Biochemist: The target is a CBS domain-containing protein: MEDVSGVSNTKATKAKKVHIIHSKRRLLMLQRKEELSHNIRYISKVPVSLVMDTEFLTLHPSDSLSKLVQELRGEESSAVVIDGEGKLLGFVTMKDLLNFFAPPKRYSIVGLDLLKRYSINRASRVEDIMVKKPITIHVDENLGRAIQIMLETGKHHLPVVDDENRVHGVLEVKDIIRLIRIVSY

The starting nanobody is: QVQLQESGGGLVQPGGSLRLSCAASGFTISDYNIYWVRQAPEKGLEWVSTIAAGDGRPYYADSVKGRFTVSRDNAKNTLYLQMNSLKPEDAAQYYCAKLPKNKKSDEKDYRGQGTQVTVSS

The two are predicted to dock like this:
């Protein structure tokens, strides 16, 4: 028997208690699914190029980890990693950065401290952390396709690329939610 | 004190034309993507057209492409929607809307009160 109550072992219990901390995304996924589905039908034809963030952070694979840490500043921040021609080589989010710094579970305090110093003092580069084959969307696609990809993959950010793999922007779940809010009043 | 005010709606026969205006104040209209959306009775809002920030490149929903033209007059800080070959399906309340430019915490949705377009045979 599936326990759809909030006390089961599923992650859905925490999703039902969508707290203010992640309220935009979780609230829309849990509380407004039927209304969102209706409104998505009316916005699904909007080009991604009209909604994407064109002021995205860019990095190169040889950039230092220190530069990455300085440039990523918010829970939802992300960066595209490009070559000298602006072609996508990888993608990195705050979550990827935090996973890189995650301590081993059963580490002594002394051992953990030494590991962190060793890892930070090595000349680690953006390419050591980035997702090398990120899930993307083509610049000529529409929001309907973007939403499908995000729901199927769980990704909150999609780099937007053309046929030559050049980066045009980054589409985020919040950009779509802002549009839905405006068109829904 | 951002404001958007639509005007130019009215009653028109099928095949007729109307020109809607969206006067903006409190911001420079050419700095933003500005959206035309519409709502028919008992329907959700439908995206109609967008004019892009900067160069003013126009975009249209398939249902209006070839019949509607969006344009901008930067000197008057005003957006226009020229609607030709109007159909009964185009009857709706029309709004212009401005999305926030970036991730700043401005939660205000900026759209006007709308202007009614009625198409009757």
């Amino acid at each position: 028997m599936e326990d759809v109550s909030g006390v089961s072992n599923t992650k859905a219990t925490k999703a039902k208690k969508v707290h203010i901390i992640h309220s935009k995304r979780r609230l829309l996924m849990l509380q407004r699914k039927e209304e969102l589905s209706h409104n998505i039908r009316y916005i699904s034809k909007v080009p991604v190029s009209l909604v994407m963030d064109t002021e995205f952070l860019t990095l190169h694979p040889s950039d230092s980890l220190s530069k990455l840490v300085q440039e990523l500043r918010g829970e939802e921040s992300s960066a595209v990693v490009i070559d000298g021609e602006g072609k996508l080589l990888g993608f990195v989010t705050m979550k990827d950065l935090l996973n890189f710094f995650a301590p081993p579970k059963r580490y002594s305090i002394v051992g953990l401290d030494l590991l962190k110093r060793y890892s930070i003092n090595r000349a680690s580069r953006v390419e050591d952390i980035m997702v090398k084959k990120p899930i993307t969307i083509h610049v000529d696609e529409n929001l309907g396709r973007a939403i499908q990809i995000m729901l199927e993959t769980g990704k909150h950010h999609l780099p937007v690329v053309d046929d030559e793999n050049r980066v045009h922007g980054v589409l985020e779940v919040k950009d779509i939610i802002r549009l839905i809010r405006i068109v829904s009043y | 004190q951002v404001q958007l005010q639509e005007s130019g709606g009215g009653l028109v026969q099928p095949g007729g034309s109307l020109r809607l205006s969206c006067a903006a104040s409190g911001f420079t209209i050419s700095d933003y993507n500005i959206y035309w959306v519409r709502q028919a009775p008992e329907k959700g809002l439908e995206w109609v057209s967008t004019i892009a920030a900067g160069d003013g490149r126009p975009y249209y929903a398939d249902s209006v492409k070839g019949r509607f033209t969006v344009s901008r007059d930067n000197a008057k800080n005003t957006l226009y929607l020229q609607m030709n070959s109007l159909k009964p399906e185009d009857a709706a309340q029309y709004y212009c809307a401005k999305l926030p430019k970036n991730k700043k915490s401005d939660e205000k949705d900026y759209r006007g009160q709308g202007t009614q377009v009625t198409v009757s045979s």

Structural biologist: All structures and changes in binding discussed here are computed predictions, not laboratory measurements.

Biochemist: What happens with Y to R at position 35 of the nanobody, plus K to R at position 103?

Structural biologist: The pair is expected to hurt. In the starting design, Y35 in CDR1 hydrogen-bonds to the backbone of target L50 and rests against L179, while K103 in CDR3 forms a salt bridge with target E172. The mutant cannot be placed reliably. A charge may sit poorly among those leucines, but neither substitution is isolated. The starting design remains the parent.

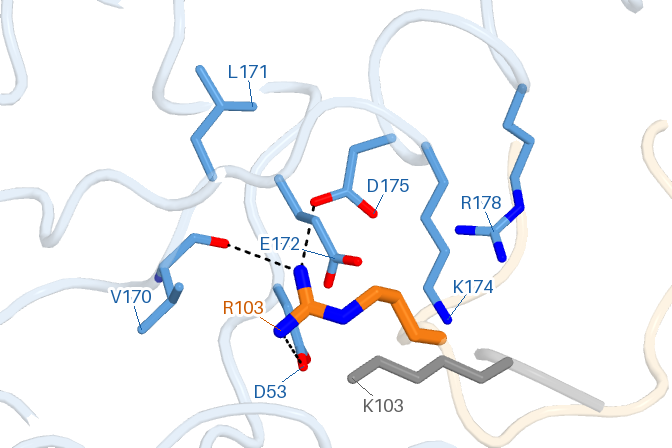
K to R at position 103, old side chain gray and new orange, with target residues including D53, E172 and D175 in blue. Here and below, any dashes link polar atoms that lie close in one sampled model; the text goes by what most predictions agree on, which may be fewer bonds.

Biochemist: And Y to D at position 59, with N to G at position 102?

Structural biologist: Predicted affinity is lower. The parent's Y59 in CDR2 lies against target L50, and its N102 in CDR3 only grazes target R178. No dependable complex emerges, though aspartate is plausibly a poor partner for leucine.

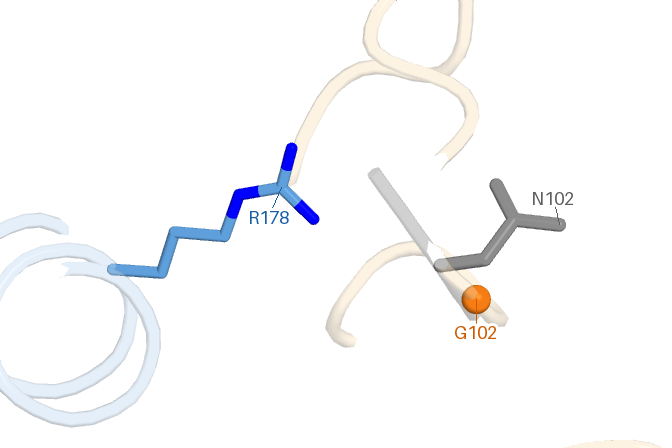
N to G at position 102, overlaid on the parent's pose, with target R178.

Biochemist: What about T to V at position 50 and Y to I at position 59?

Structural biologist: The predicted effect is negative. Both original CDR2 residues touch target L50, and the mutant's binding position is uncertain. Being hydrophobic is apparently not enough here; shape may matter too.

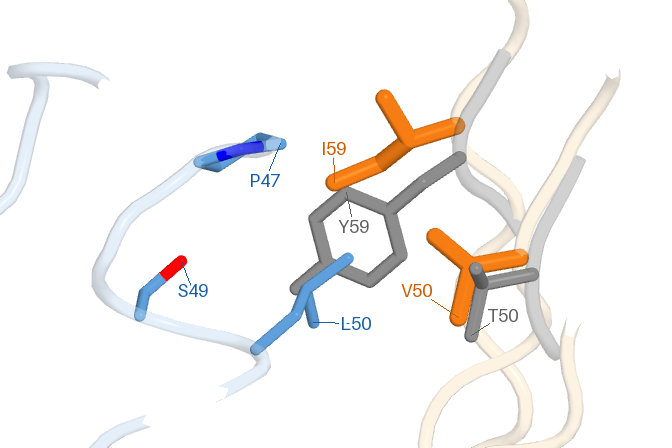
T to V at position 50 and Y to I at position 59, with target P47, S49 and L50.

Biochemist: And Y to L at position 59, alongside N to D at position 102?

Structural biologist: This is also expected to hurt. Without a trustworthy pose, I cannot say whether leucine preserves the contact with target L50. Every mutant replacing binder Y59 fares worse, suggesting that its broad ring is useful, although each carries another substitution.

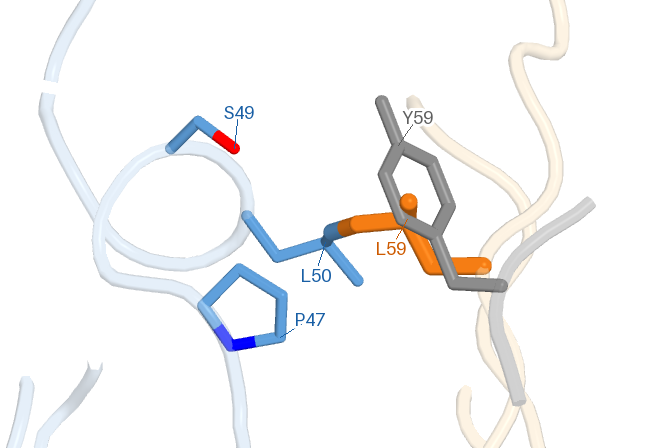
Y to L at position 59, with target P47, S49 and L50.

Biochemist: What does D to W at position 109 do alone?

Structural biologist: Predicted affinity is essentially unchanged, so the parent stays. This CDR3 aspartate touches target I182; tryptophan does too and also reaches R181. The extra bulk brings no evident benefit.

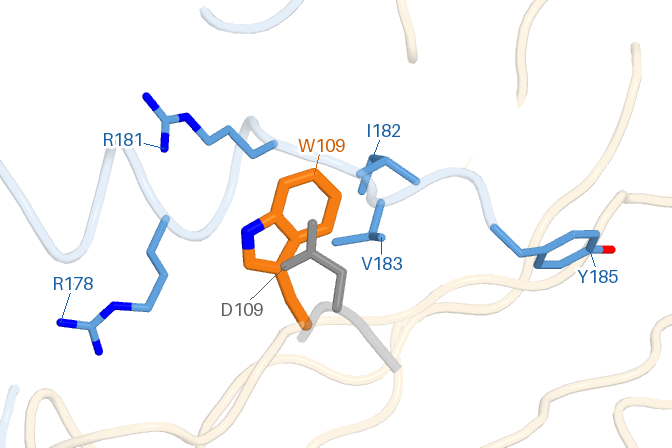
D to W at position 109, with target R181 and I182.

Biochemist: How about L to Y at position 99?

Structural biologist: That is expected to help. The CDR3 leucine nestles against target R178, L179 and I182. Tyrosine keeps those contacts, reaches V51 and hydrogen-bonds to the backbone of D175, so its ring probably fills this largely nonpolar site better. Elsewhere, binder K103 gains a salt bridge with target D53, and the backbone of binder K43 hydrogen-bonds to target Y42. This mutant becomes the parent.

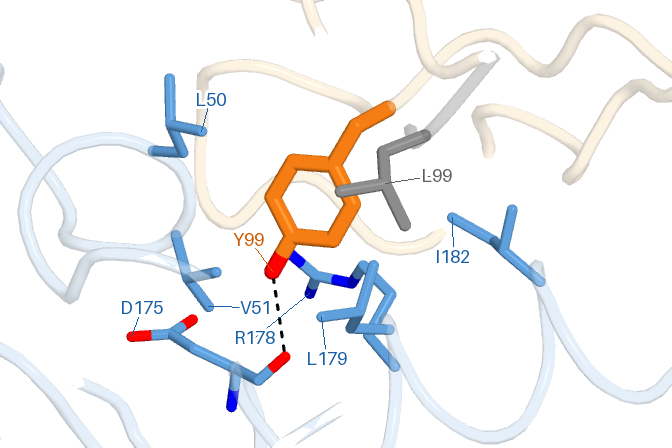
L to Y at position 99, with target V51, D175, R178, L179 and I182.

Biochemist: What if Y to L at position 99 accompanies D to E at position 106?

Structural biologist: Predicted affinity is lower than the new parent's. Leucine touches only target L179 and I182, and salt bridges from binder K103 to target E76 and binder D109 to target R181 disappear. Neither residue at CDR3 position 106 makes a lasting target contact, so losing the ring is the likelier cause.

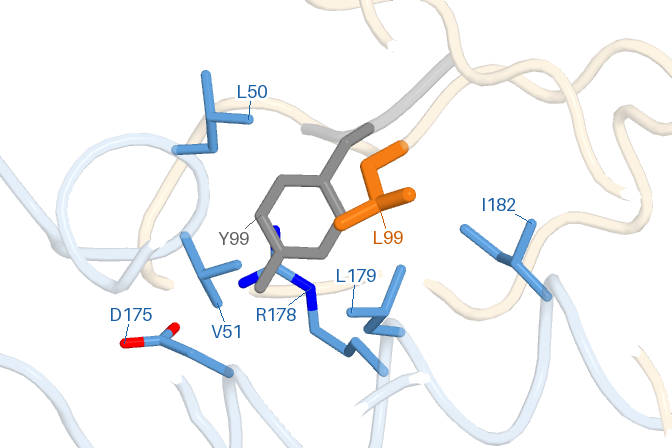
Y to L at position 99, with target V51, L179 and I182.

Biochemist: And Y to L at position 99 with P to A at position 100?

Structural biologist: The predicted effect is negative, so Y99 stays. Leucine again covers less of the target, and alanine scarcely reaches target R178, which proline leans on. New contacts from binder N102 and K103 to target D53 and E55, respectively, apparently do not compensate.

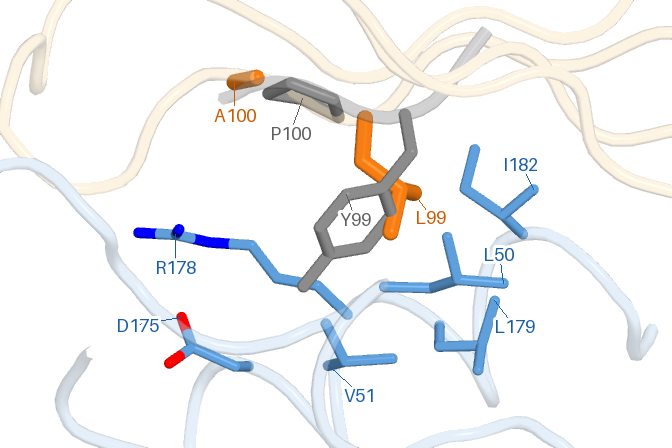
Y to L at position 99 and P to A at position 100, with target R178, L179 and I182.

Biochemist: What comes of N to L at position 33 and K to Y at position 98?

Structural biologist: They are expected to hurt badly. The parent's N33 in CDR1 hydrogen-bonds to the backbone of target L50, while its K98 in CDR3 just brushes target I182. The mutant has no reliable placement, so contacts cannot explain a drop this large.

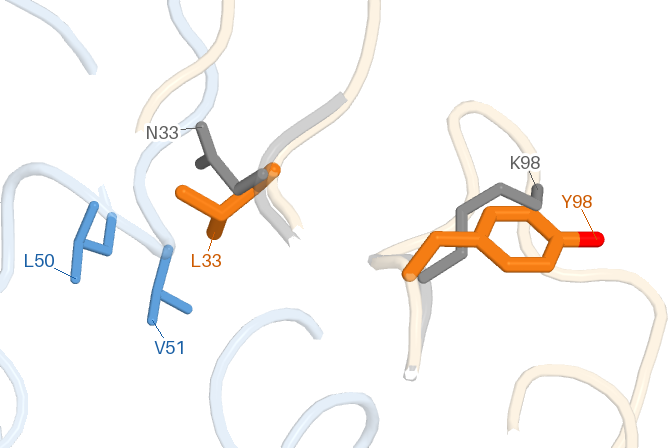
N to L at position 33 and K to Y at position 98, overlaid on the parent's pose, with target L50 and V51.

Biochemist: And P to D at position 100, with D to V at position 109?

Structural biologist: Predicted affinity is much lower. In the parent, P100 leans on target R178, and D109 pairs with target R181 while touching I182. The new arrangement is uncertain, but removing proline may loosen CDR3, and valine cannot form a salt bridge.

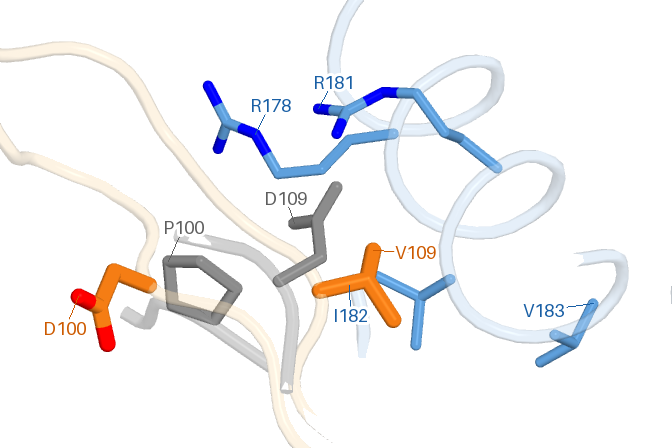
P to D at position 100 and D to V at position 109, overlaid on the parent's pose, with target R178, R181 and I182.

Biochemist: What about K to Y at position 103 by itself?

Structural biologist: The predicted effect is strongly negative. The lysine forms salt bridges with target D53, E76 and E172, and tyrosine yields no convincing complex. This acidic patch probably favors a flexible, positively charged side chain over a neutral ring.

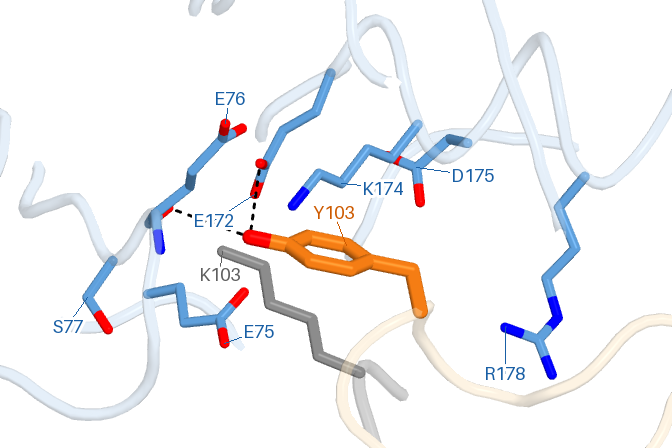
K to Y at position 103, with target E76, E172 and D175.

Biochemist: And K to V at position 103, plus D to E at position 109?

Structural biologist: That combination is expected to hurt. Valine touches target K174 and D175, and its backbone hydrogen-bonds to R178, but lysine's salt bridges are gone. Binder E109 touches target R181 and I182 without aspartate's salt bridge. Either loss could contribute, and the parent still carries only the Y99 change.

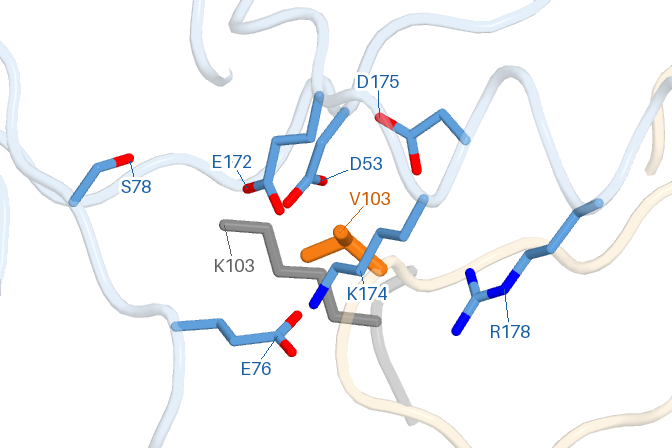
K to V at position 103, with target K174, D175 and R178.

Biochemist: How do N to H at position 33 and K to R at position 103 fare?

Structural biologist: Predicted affinity is much higher, and both are carried forward. Histidine rests on target L50 instead of bonding to its backbone. Arginine forms salt bridges with target D53, E172 and D175, though not E76, and hydrogen-bonds to the backbone of V170, despite the positive K174 nearby. Binder K101 also gains backbone hydrogen bonds with target T54.

Arginine's broad charged group plausibly suits the acidic patch, but neither substitution can take sole credit. Paired earlier with R35, the same arginine belongs to a mutant with lower predicted affinity.

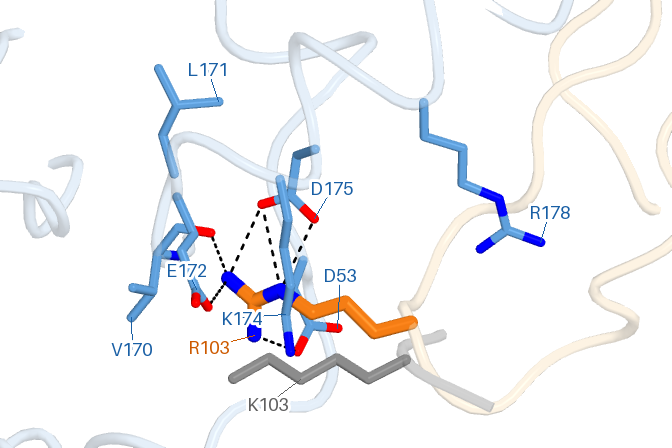
K to R at position 103, with target D53, V170, E172, K174 and D175.

Biochemist: What does Y to F at position 99 do to this parent?

Structural biologist: The predicted effect is about neutral, and tyrosine is retained. Phenylalanine loses the hydrogen bonds to the backbones of target V51 and D175 but still fits against V51, R178, L179 and I182. That suggests the ring matters more than the hydroxyl.

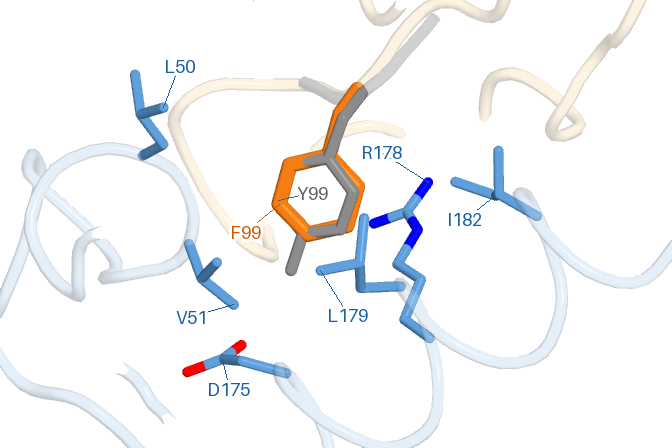
Y to F at position 99, with target V51, D175, R178, L179 and I182.

Biochemist: And K to P at position 101, with N to S at position 102?

Structural biologist: Together they are expected to help, and both are kept. Proline preserves the backbone hydrogen bonds with target T54, while serine maintains contact with target E55 and adds a hydrogen bond to it. A stiffer CDR3, the new bond or both could be responsible.

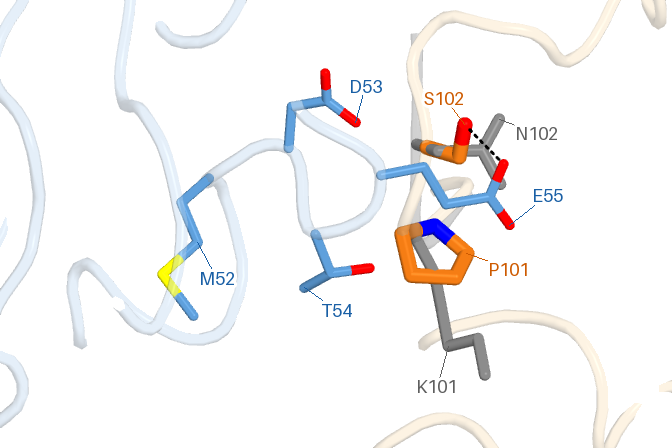
K to P at position 101 and N to S at position 102, with target T54 and E55.

Biochemist: Which design comes out best overall?

Structural biologist: The one carrying H33, Y99, P101, S102 and R103, whose predicted affinity is much higher than the starting nanobody's: QVQLQESGGGLVQPGGSLRLSCAASGFTISDYHIYWVRQAPEKGLEWVSTIAAGDGRPYYADSVKGRFTVSRDNAKNTLYLQMNSLKPEDAAQYYCAKYPPSRKSDEKDYRGQGTQVTVSS

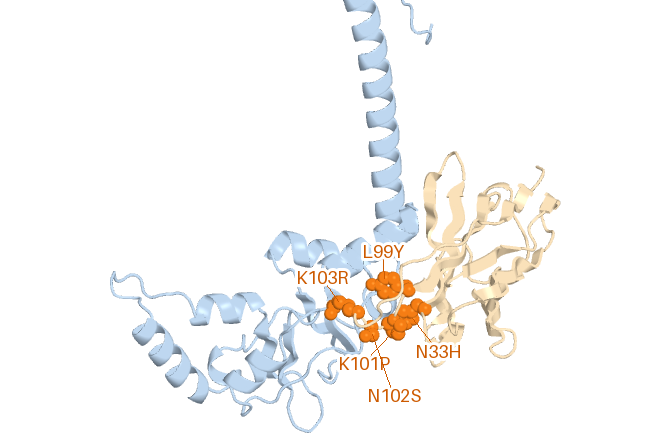
The final complex, target pale blue and binder pale orange, with side chains that differ from the start as orange spheres.

Biochemist: So what does this target want from a binder?

Structural biologist: The predictions favor an aromatic ring at binder position 99, against target V51, R178, L179 and I182, and a positive side chain at 103, arginine in the best design, among target D53, E172 and D175. Between them, they favor prolines at 100 and 101 and serine at 102, meeting target R178, T54 and E55, though that evidence comes from paired substitutions.

Binder H33, Y35, T50 and Y59 surround target L50, and binder D109 pairs with target R178 and R181. Framework L45, E46, W47 and R111 also make contact but are untested.

The clearest thing to avoid is a neutral residue at 103, followed by a return to leaner leucine at 99. More tentatively, the predictions disfavor a charge at 35 and replacing Y59 or P100, and extra bulk at 109 offers no expected gain.